# Edits to a minibinder against a Bacillales NUDIX hydrolase

The target was a NUDIX hydrolase from Bacillales.

Target sequence: MEEARIFGDRLEHVHYIVRQGAYAVIINDGMVAVVKTPTGYFLPGGGLEGTETLESCLKREVFEETGYNIRILQFIGRAQKYFYSTAFHDYMASDGFFYIAEITGEQHSVFEKDHELLWIPRKDISKVLLHEHQAWAVEEAFRLFE

Starting binder sequence: MDLERLLRLMGANDDEERLFELLRRIAADGDDDDFDDDDAELLEEFRELIEAALESGDEEEAREAAKAVRKVFRRLLRRYLR

Folding the sequences together gives this model.
């Protein structure tokens, strides 16, 4: 397993419910794809379902949320965000696998009505994204292009 | 059918099984204060669909019930656990 960069205050002796997920950093002209949802702003992506691979999960989530197909270019890294979920009344960890990806065609019908694709400048990403490990992944993606 | 069978028919992975149990308890206990009104209704539908699935009588009914439960379950996860 890839070693994870740790975000949030991981409390000792607390049992965390972990969910693995795959997330895309898609960059176009210095702008980053972000999905606005009723609960916040996130990179396109989400948790694994069933027996999905990380890549199939990522392609599915991006298509469902944005209507776009993607090509996965490069693995950025693994990062975990430890937090308390007020909705779930429990301690959670988002175990994220992050990839640089690019859109490969025209937009299809968006499956998720409550999700809106936005293009956010690099400088605003850390202010906009709900999870700090996702913001880290965006900065890593830009560093890889330097 | 029993809960184990339902989870298998949903094709749930290990993370999903743990989250399913958590959401099921939240729905049963009415601990939905941090869900908006539409999602609180969805959580109640989740509880009702699970009950219906556990009462299903034959294989076709069980598969259809599991699909319904899976759909609502994954929608709740997508909205509240990203």
């Amino acid at each position: 397993m890839e070693e994870a960069r740790i975000f949030g205050d991981r409390l000792e002796h607390v049992h965390y419910i972990v969910r693995q997920g795959a997330y895309a950093v898609i960059i176009n002209d210095g702008m980053v794809a972000v999905v606005k949802t009723p609960t916040g702003y996130f990179l396109p992506g989400g948790g694994l379902e069933g027996t999905e691979t990380l890549e199939s999960c990522l392609k599915r989530e991006v298509f469902e949320e944005t209507g776009y197909n993607i090509r996965i270019l490069q693995f950025i890294g693994r990062a975990q965000k430890y937090f308390y979920s007020t909705a779930f009344h429990d301690y959670m960890a988002s175990d994220g696998f992050f990839y640089i990806a690019e859109i490969t065609g025209e937009q299809h019908s968006v499956f998720e009505k409550d999700h809106e694709l936005l293009w956010i400048p690099r400088k605003d990403i850390s202010k906009v994204l709900l999870h700090e490990h996702q913001a880290w992944a965006v900065e890593e993606a830009f560093r890889l292009f330097e | 059918m029993d809960l184990e069978r339902l989870l298998r028919l949903m094709g749930a992975n290990d993370d999903e099984e743990r989250l399913f149990e958590l959401l099921r308890r939240i729905a049963a206990d009415g601990d939905d204060d941090d869900f908006d009104d539409d999602d609180a209704e969805l959580l109640e539908e989740f509880r009702e669909l699970i009950e219906a699935a556990l009462e299903s009588g034959d294989e076709e009914e069980a598969r259809e019930a599991a699909k319904a439960v899976r759909k609502v379950f994954r929608r709740l996860l997508r909205r509240y656990l990203r």

All structures and changes in binding reported here were predicted, not measured.

1. The first variant combined D33E and R82H. Binder Asp33 had no stable contact, while Arg82 touched target Phe42, formed a salt bridge with Glu65, and hydrogen-bonded to His115 and the Gly45 backbone. With both edits, the complex was predicted to be about as stable as before, and the starting design remained the baseline. Glu33 stayed unengaged and His82 kept only the Phe42 contact, suggesting that arginine's polar bonds were dispensable.

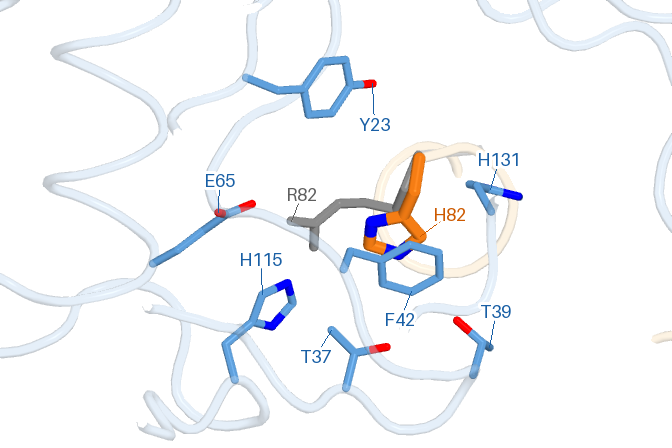
R82H is shown near target Phe42, Glu65 and His115, with the old side chain gray, the new one orange and target residues blue. Only one of the repeated predictions is pictured each time, with dashes for its possible hydrogen bonds; the text counts only contacts that most of the models share.

2. R74M and Y80W altered binder helix 4, where Arg74 formed a salt bridge with target Glu49 and Tyr80 lay against target Thr39, Ala87 and Phe88. The change hurt predicted binding and was dropped. Met74 still touched Glu49 but could not pair with its charge, Trp80 lost Thr39, and binder Asp31 lost its backbone hydrogen bond to target His89. Either the missing charge or the bulkier ring could have been responsible.

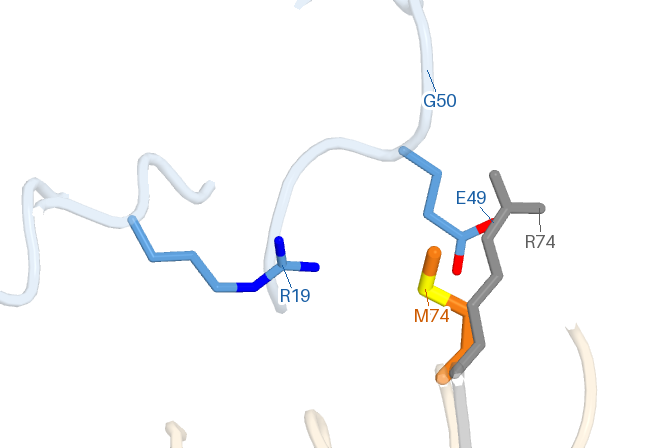
R74M is shown with target Arg19, Glu49 and Gly50.

3. L19M and L22D, in binder helix 2, accompanied Y80F. Leu19 had contacted target Ile17, Arg19 and Met92, and Leu22 had shared target Phe88 with Tyr80. The predicted effect on binding was strongly negative. Met19 kept leucine's partners and Phe80 lost target Thr39, while Asp22 sat against Phe88 and near target Asp90. A carboxylate beside a hydrophobic ring and another acid was a plausible cause, although it was not tested alone.

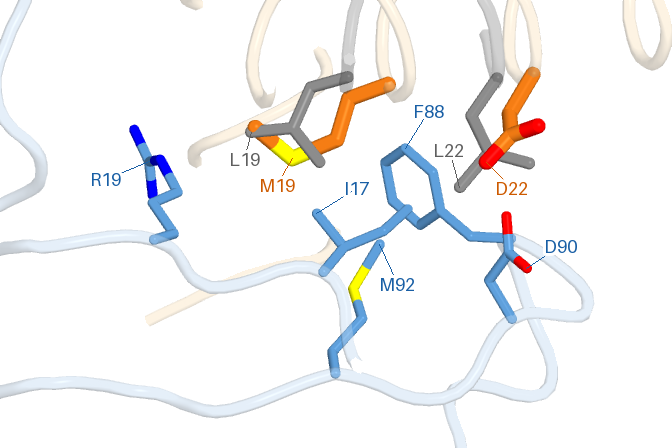
L19M and L22D are shown with target Ile17, Arg19, Phe88, Asp90 and Met92.

4. This variant carried D34G, R78K and R82H. Binder Asp34, in a loop, touched target Thr86, and Arg78, in helix 4, paired with target Glu64 and Glu112 but lay near the like-charged Arg60. The terminal Arg82 engaged target Phe42, Gly45, Glu65 and His115. With these edits the modelled complex was more stable, and the variant became the baseline. Lys78 paired with target Glu61 and Glu65, away from Arg60. His82 rested against target Thr37 and Phe42, hydrogen-bonding to Thr39 and, through its backbone, to Tyr23. Gly34 only grazed the target. Reduced repulsion or a more flexible loop may have contributed, but no edit was isolated.

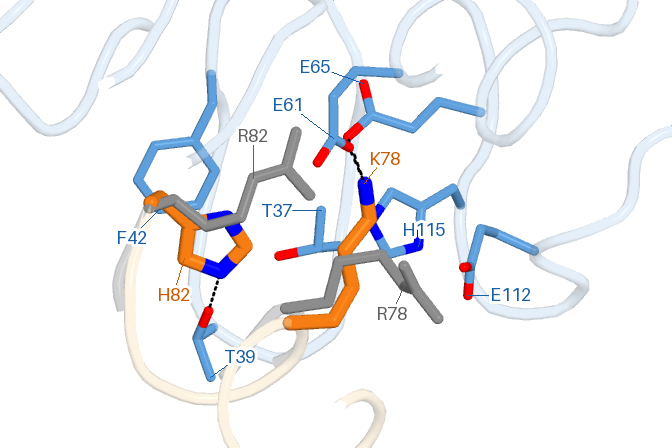
R82H and R78K are shown with target Thr37, Thr39, Phe42, Glu61, Glu65 and Glu112.

5. R75K and Y80D replaced binder Arg75, which brushed target Asp114, and Tyr80, which covered target Ala87 and Phe88. The change was predicted to hurt binding. Lys75 had no lasting contact, and Asp80 stayed against Ala87 and Phe88 while hydrogen-bonding to target Ser85. That bond probably did not repay the cost of drawing a charge out of water onto a nonpolar surface.

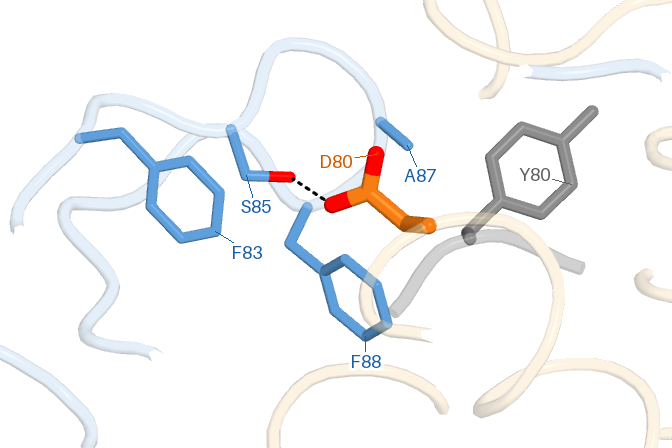
Y80D is shown with target Phe83, Ser85, Ala87 and Phe88.

6. F35G and R79H were made together. Binder Phe35 reached from a loop to target Ala87, and Arg79, in helix 4, touched target Pro38 and formed a salt bridge with Asp114. The computed effect on binding was large and negative. Gly35 offered no contact, His79 only skimmed target Thr39, and other binder contacts with target Phe88 and His89 disappeared. The edits apparently removed supports at separate parts of the interface, though their individual shares were unresolved.

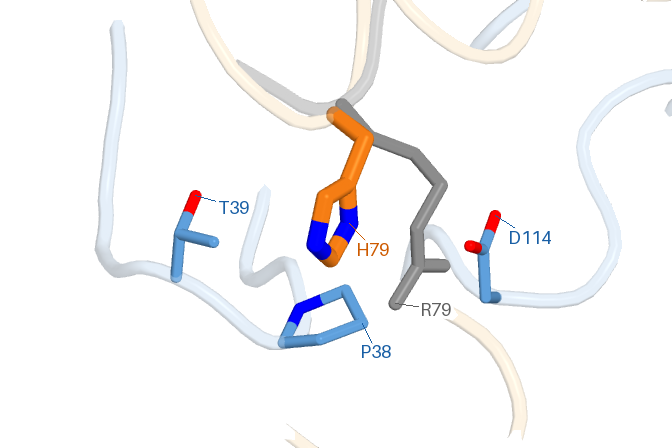
R79H is shown with target Pro38, Thr39 and Asp114.

7. L19E, F35Y and R74E came next. Binder Leu19 sat among target Ile17, Arg19 and Met92, Phe35 touched target Ala87, and Arg74 paired with target Glu49 and Glu64 near Arg60. With these edits, the complex was expected to be far less stable. The binder could not be placed reliably, so no contacts were available to explain the result. On chemical grounds, Glu74 may have repelled the target's glutamates, and Glu19 may have suited its largely nonpolar site poorly.

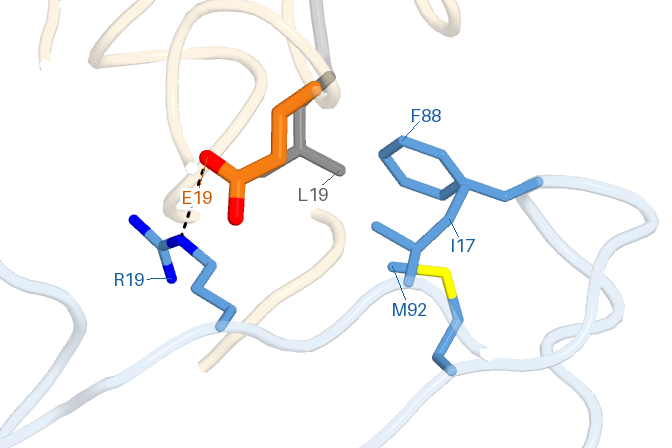
L19E is shown with target Ile17, Arg19, Phe88 and Met92.

8. D15N and I26R altered helix 2, where Asp15 lightly touched target Val18, Arg19 and Gln20, and Ile26 leaned on target Phe88 and His89. The change was roughly neutral for predicted binding and was not kept. Asn15 hydrogen-bonded to Arg19 and the Val18 backbone, and Arg26 to the backbone of target Thr86 and Ala87. These gains may have been offset as position 26 left Phe88 and binder Asp31 lost its bond to His89.

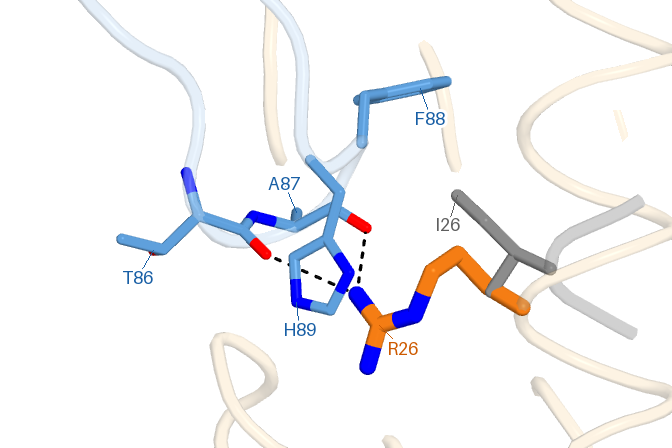
I26R is shown with target Thr86, Ala87, Phe88 and His89.

9. K78R and Y80L replaced binder Lys78, which paired with target Glu61 and Glu65, and Tyr80, which lay on target Ala87 and Phe88. The modelled effect on binding was about neutral, leaving the baseline unchanged. Arg78 formed salt bridges with target Glu61, Glu64 and Glu112 but again approached Arg60. Leu80 kept tyrosine's partners, suggesting that a nonpolar side chain could serve there without being aromatic.

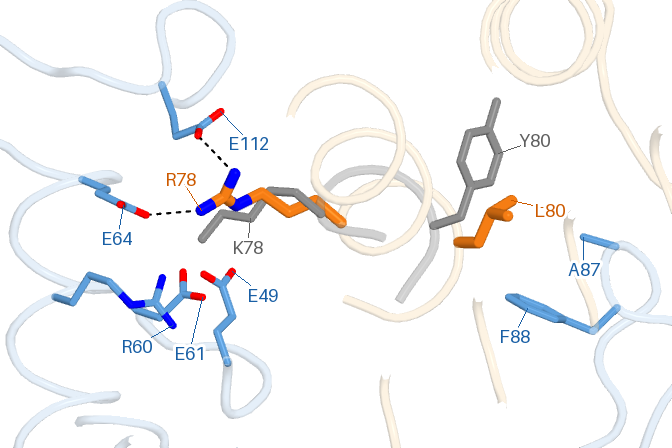
K78R and Y80L are shown with target Arg60, Glu61, Glu64, Ala87, Phe88 and Glu112.

10. D15N was paired with L23H. Binder Asp15 made only glancing contact, whereas Leu23, also in helix 2, pressed against target Phe88. With these edits, the predicted complex was much less stable. Asn15 bonded to the target Val18 backbone and His23 still met Phe88, but binder Ile26, Leu77 and Tyr80 lost contact with target His89, Phe88 and Ala87, respectively. Because D15N had been tolerated in variant 8, the likelier cause was the polar histidine disturbing the hydrophobic cluster around Phe88.

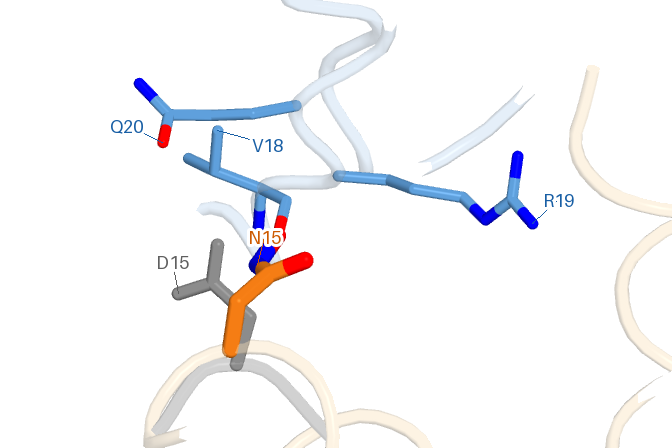
D15N is shown with target Val18, Arg19 and Gln20.

11. R18E and K78G were combined. Binder Arg18, in helix 2, had no persistent contact, while Lys78 paired with target Glu61 and Glu65 and touched Glu112 and His115. The change helped predicted binding, and both edits entered the baseline. Glu18 hydrogen-bonded to target His15 and lay against Ile17, whereas Gly78 kept none of lysine's contacts. The new interactions may have outweighed salt bridges that were worth little, as is common where water competes for the charges, but the edits were not tested separately.

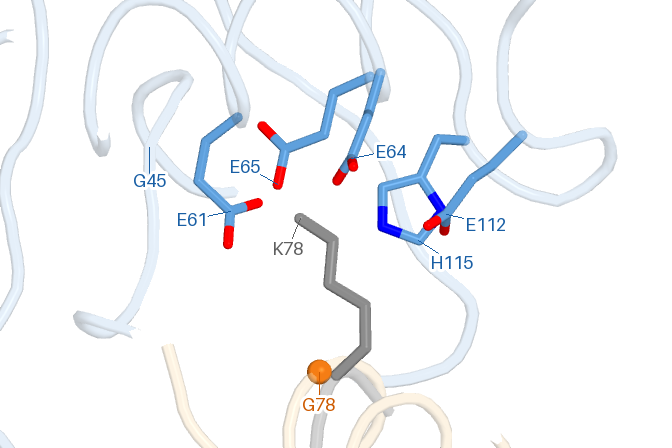
K78G is shown with target Glu61, Glu65, Glu112 and His115.

12. This variant carried L22V, D33E and G78K. Binder Leu22 touched target Phe88, Asp33 now hydrogen-bonded to target His89, and Gly78 had no partner. The predicted effect on binding was essentially neutral, and the baseline stood. Val22 retained Phe88, Glu33 lost His89, and Lys78 restored the salt bridges to target Glu61 and Glu65. This again suggested that those bridges added little, unless the other edits masked a gain.

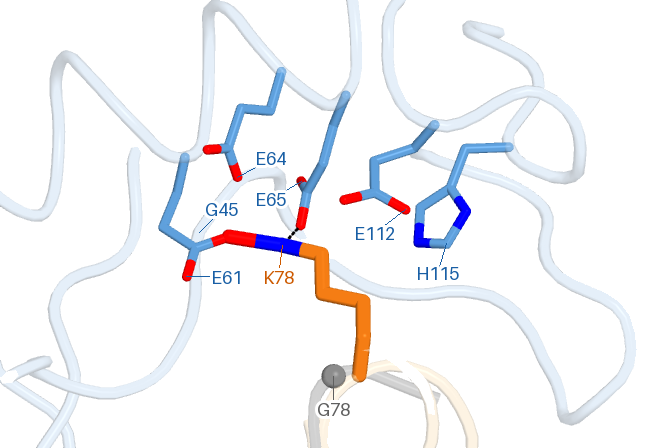
G78K is shown with target Glu61, Glu65 and Glu112.

13. L19Q and I26R replaced binder Leu19, which contacted target Ile17, Arg19 and Met92, and Ile26, which contacted target Phe88 and His89. With both edits, the computed complex was less stable. Gln19 and Arg26 hydrogen-bonded to the target backbone at Val18 and Ala87, respectively. However, Gln19 lost Ile17 and Met92, and binder Asn13, Asp15 and Asp31 lost hydrogen bonds to target Leu48, Gln20 and His89. The new bonds may not have covered these losses.

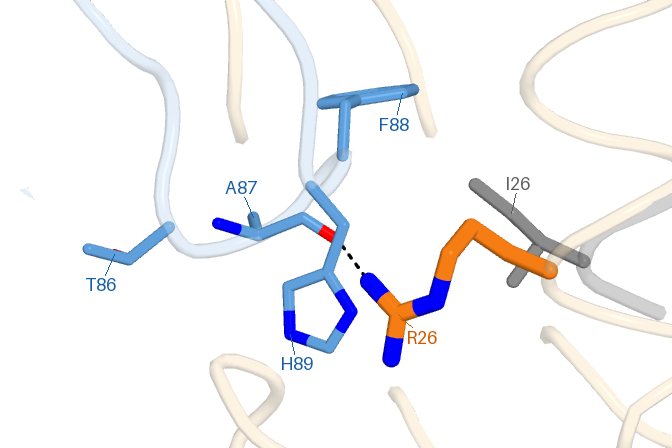
I26R is shown with target Ala87, Phe88 and His89.

14. L22V and I26R were joined by L49F. Binder Leu22 and Ile26 both touched target Phe88, Ile26 also met target His89, and Leu49, in helix 3, had no regular target contact. The change hurt modelled binding. Val22 made only faint contact, and Arg26 bonded to the target Ala87 backbone but left Phe88. Thinner coverage of that ring was a possible cause. Binder Phe49 stayed off the interface, so any effect it had was presumably indirect.

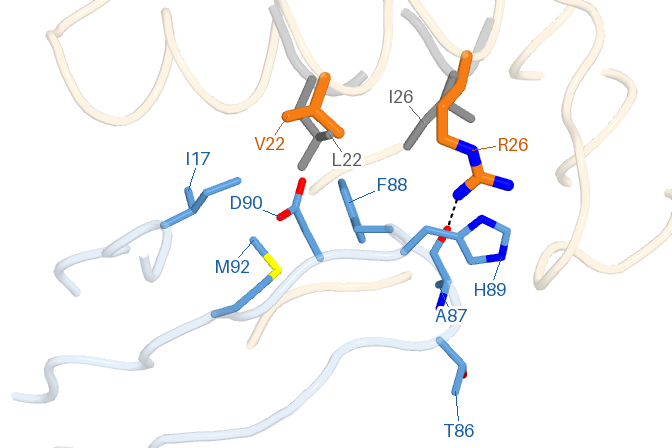
I26R and L22V are shown with target Ile17, Ala87, Phe88, His89 and Asp90.

15. D33E and R70Y changed binder Asp33, which bonded to target His89, and Arg70, a helix 4 residue with no consistent partner in this baseline. The expected effect on binding was close to neutral, and neither edit was kept. Glu33 lost the hydrogen bond, while Tyr70 settled against target Glu49. Both contacts may have been minor, or their effects may have cancelled.

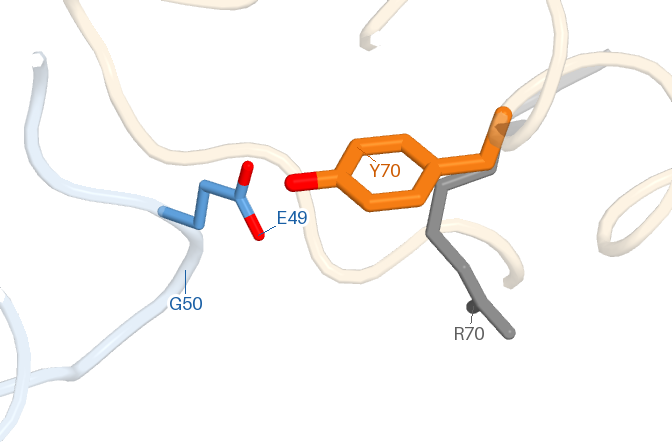
R70Y is shown with target Glu49 and Gly50.

16. L19Q was paired with A68R. Binder Leu19 lay against target Ile17, Arg19 and Met92, and Ala68, in helix 4, was unengaged. With these edits, the complex was predicted to be about as stable as the baseline, which was retained. Gln19 again traded Ile17 and Met92 for a bond to the target Val18 backbone, and Arg68 found no partner. Binder Arg25 gained a salt bridge with target Asp90 and binder Phe35 reached target Phe88, which may have compensated.

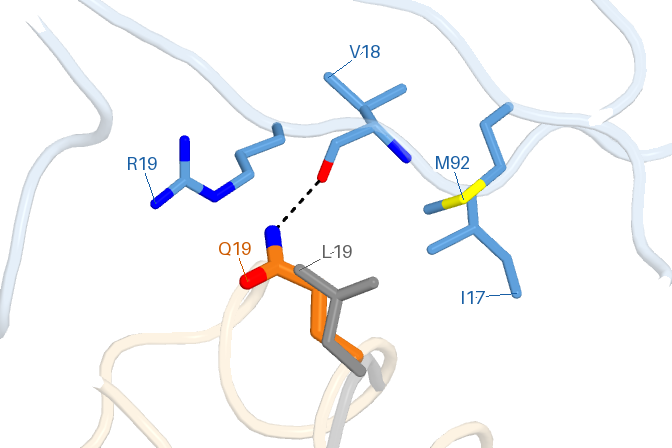
L19Q is shown with target Ile17, Val18, Arg19 and Met92.

17. L19Q, L22V and I26R altered the face of helix 2 that met target Ile17, Arg19, Met92, Phe88 and His89. The change was approximately neutral for computed binding and was not adopted. Gln19 and Arg26 bonded as in variant 13, Val22 touched Ile17 and Phe88, and binder Arg25 paired with target Asp90. Only L22V distinguished this variant from variant 13, so valine appeared to help in this setting, perhaps by covering the Ile17 surface that Gln19 had vacated.

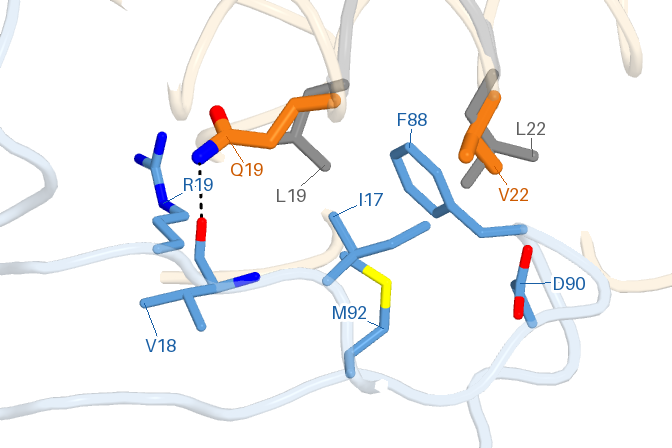
L19Q and L22V are shown with target Ile17, Val18, Arg19, Phe88 and Asp90.

18. L22V and Y80I replaced binder Leu22, which touched target Phe88, and Tyr80, which touched target Thr39, Ala87 and Phe88. The predicted effect on binding was about neutral, and the baseline was kept. Val22 contacted target Ile17 and Phe88, and Ile80 retained only Phe88. Binder Leu77 lost that ring, and binder Arg74 lost its salt bridge with target Glu49. The smaller nonpolar side chains apparently still covered Phe88 adequately.

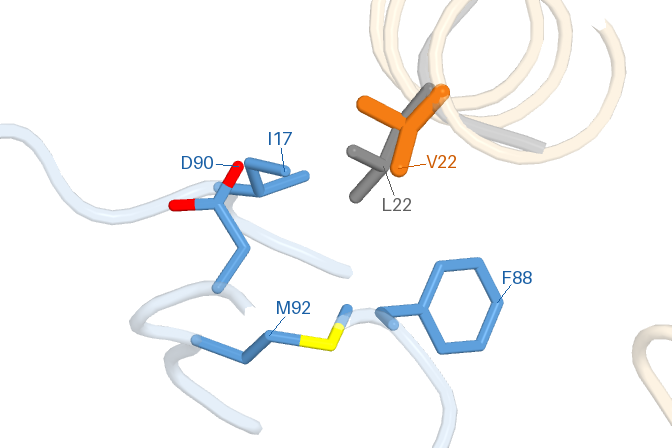
L22V is shown with target Ile17, Phe88, Asp90 and Met92.

The best design overall was variant 11, which differed from the start by R18E, D34G, R78G and R82H. It was predicted to bind better than the starting design, and its interface was modelled with confidence.

Final binder sequence: MDLERLLRLMGANDDEEELFELLRRIAADGDDDGFDDDDAELLEEFRELIEAALESGDEEEAREAAKAVRKVFRRLLGRYLH

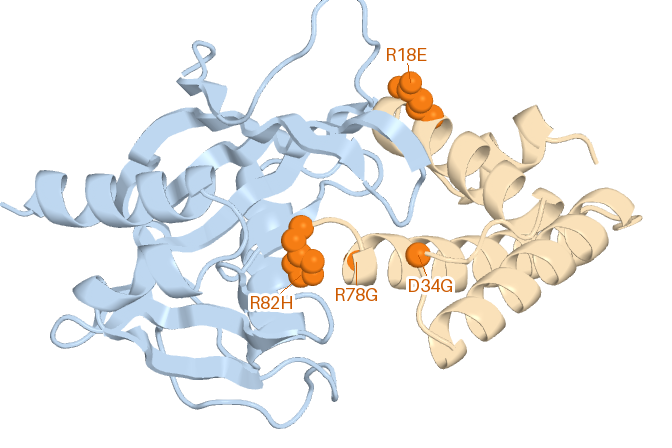
The final complex is shown with the target pale blue, the binder pale orange and the side chains that differ from the start as orange spheres.

The predictions chiefly favored hydrophobic coverage of target Phe88, supplied by binder Leu22, Leu23, Ile26, Leu77, Tyr80 and Leu81. Binder Phe35 extended this surface to target Ala87, and binder Leu19 to target Ile17 and Met92. Position 80 accepted leucine or isoleucine, and position 22 usually accepted valine. Glutamine at 19 and arginine at 26 were tolerated in some combinations but never appeared in an improved variant.

Around this core, the favored design used binder Asn13, Asp15 and Glu16 to hydrogen-bond to the target backbone, Glu18 to reach target His15, and His82 to rest on target Phe42. It kept arginines at binder positions 74 and 79, opposite target Glu49 and Asp114, whereas positions 34 and 78 needed no side chain.

The predictions disfavored variants with an acid at binder position 19, 22 or 80, histidine at 23, or tryptophan at 80, as well as those that replaced Arg74 or removed Phe35 and Arg79 together. Every variant combined edits, so these preferences remain inferences. Overall, the predictions favored preserving the nonpolar core over adding hydrogen bonds or salt bridges at its expense.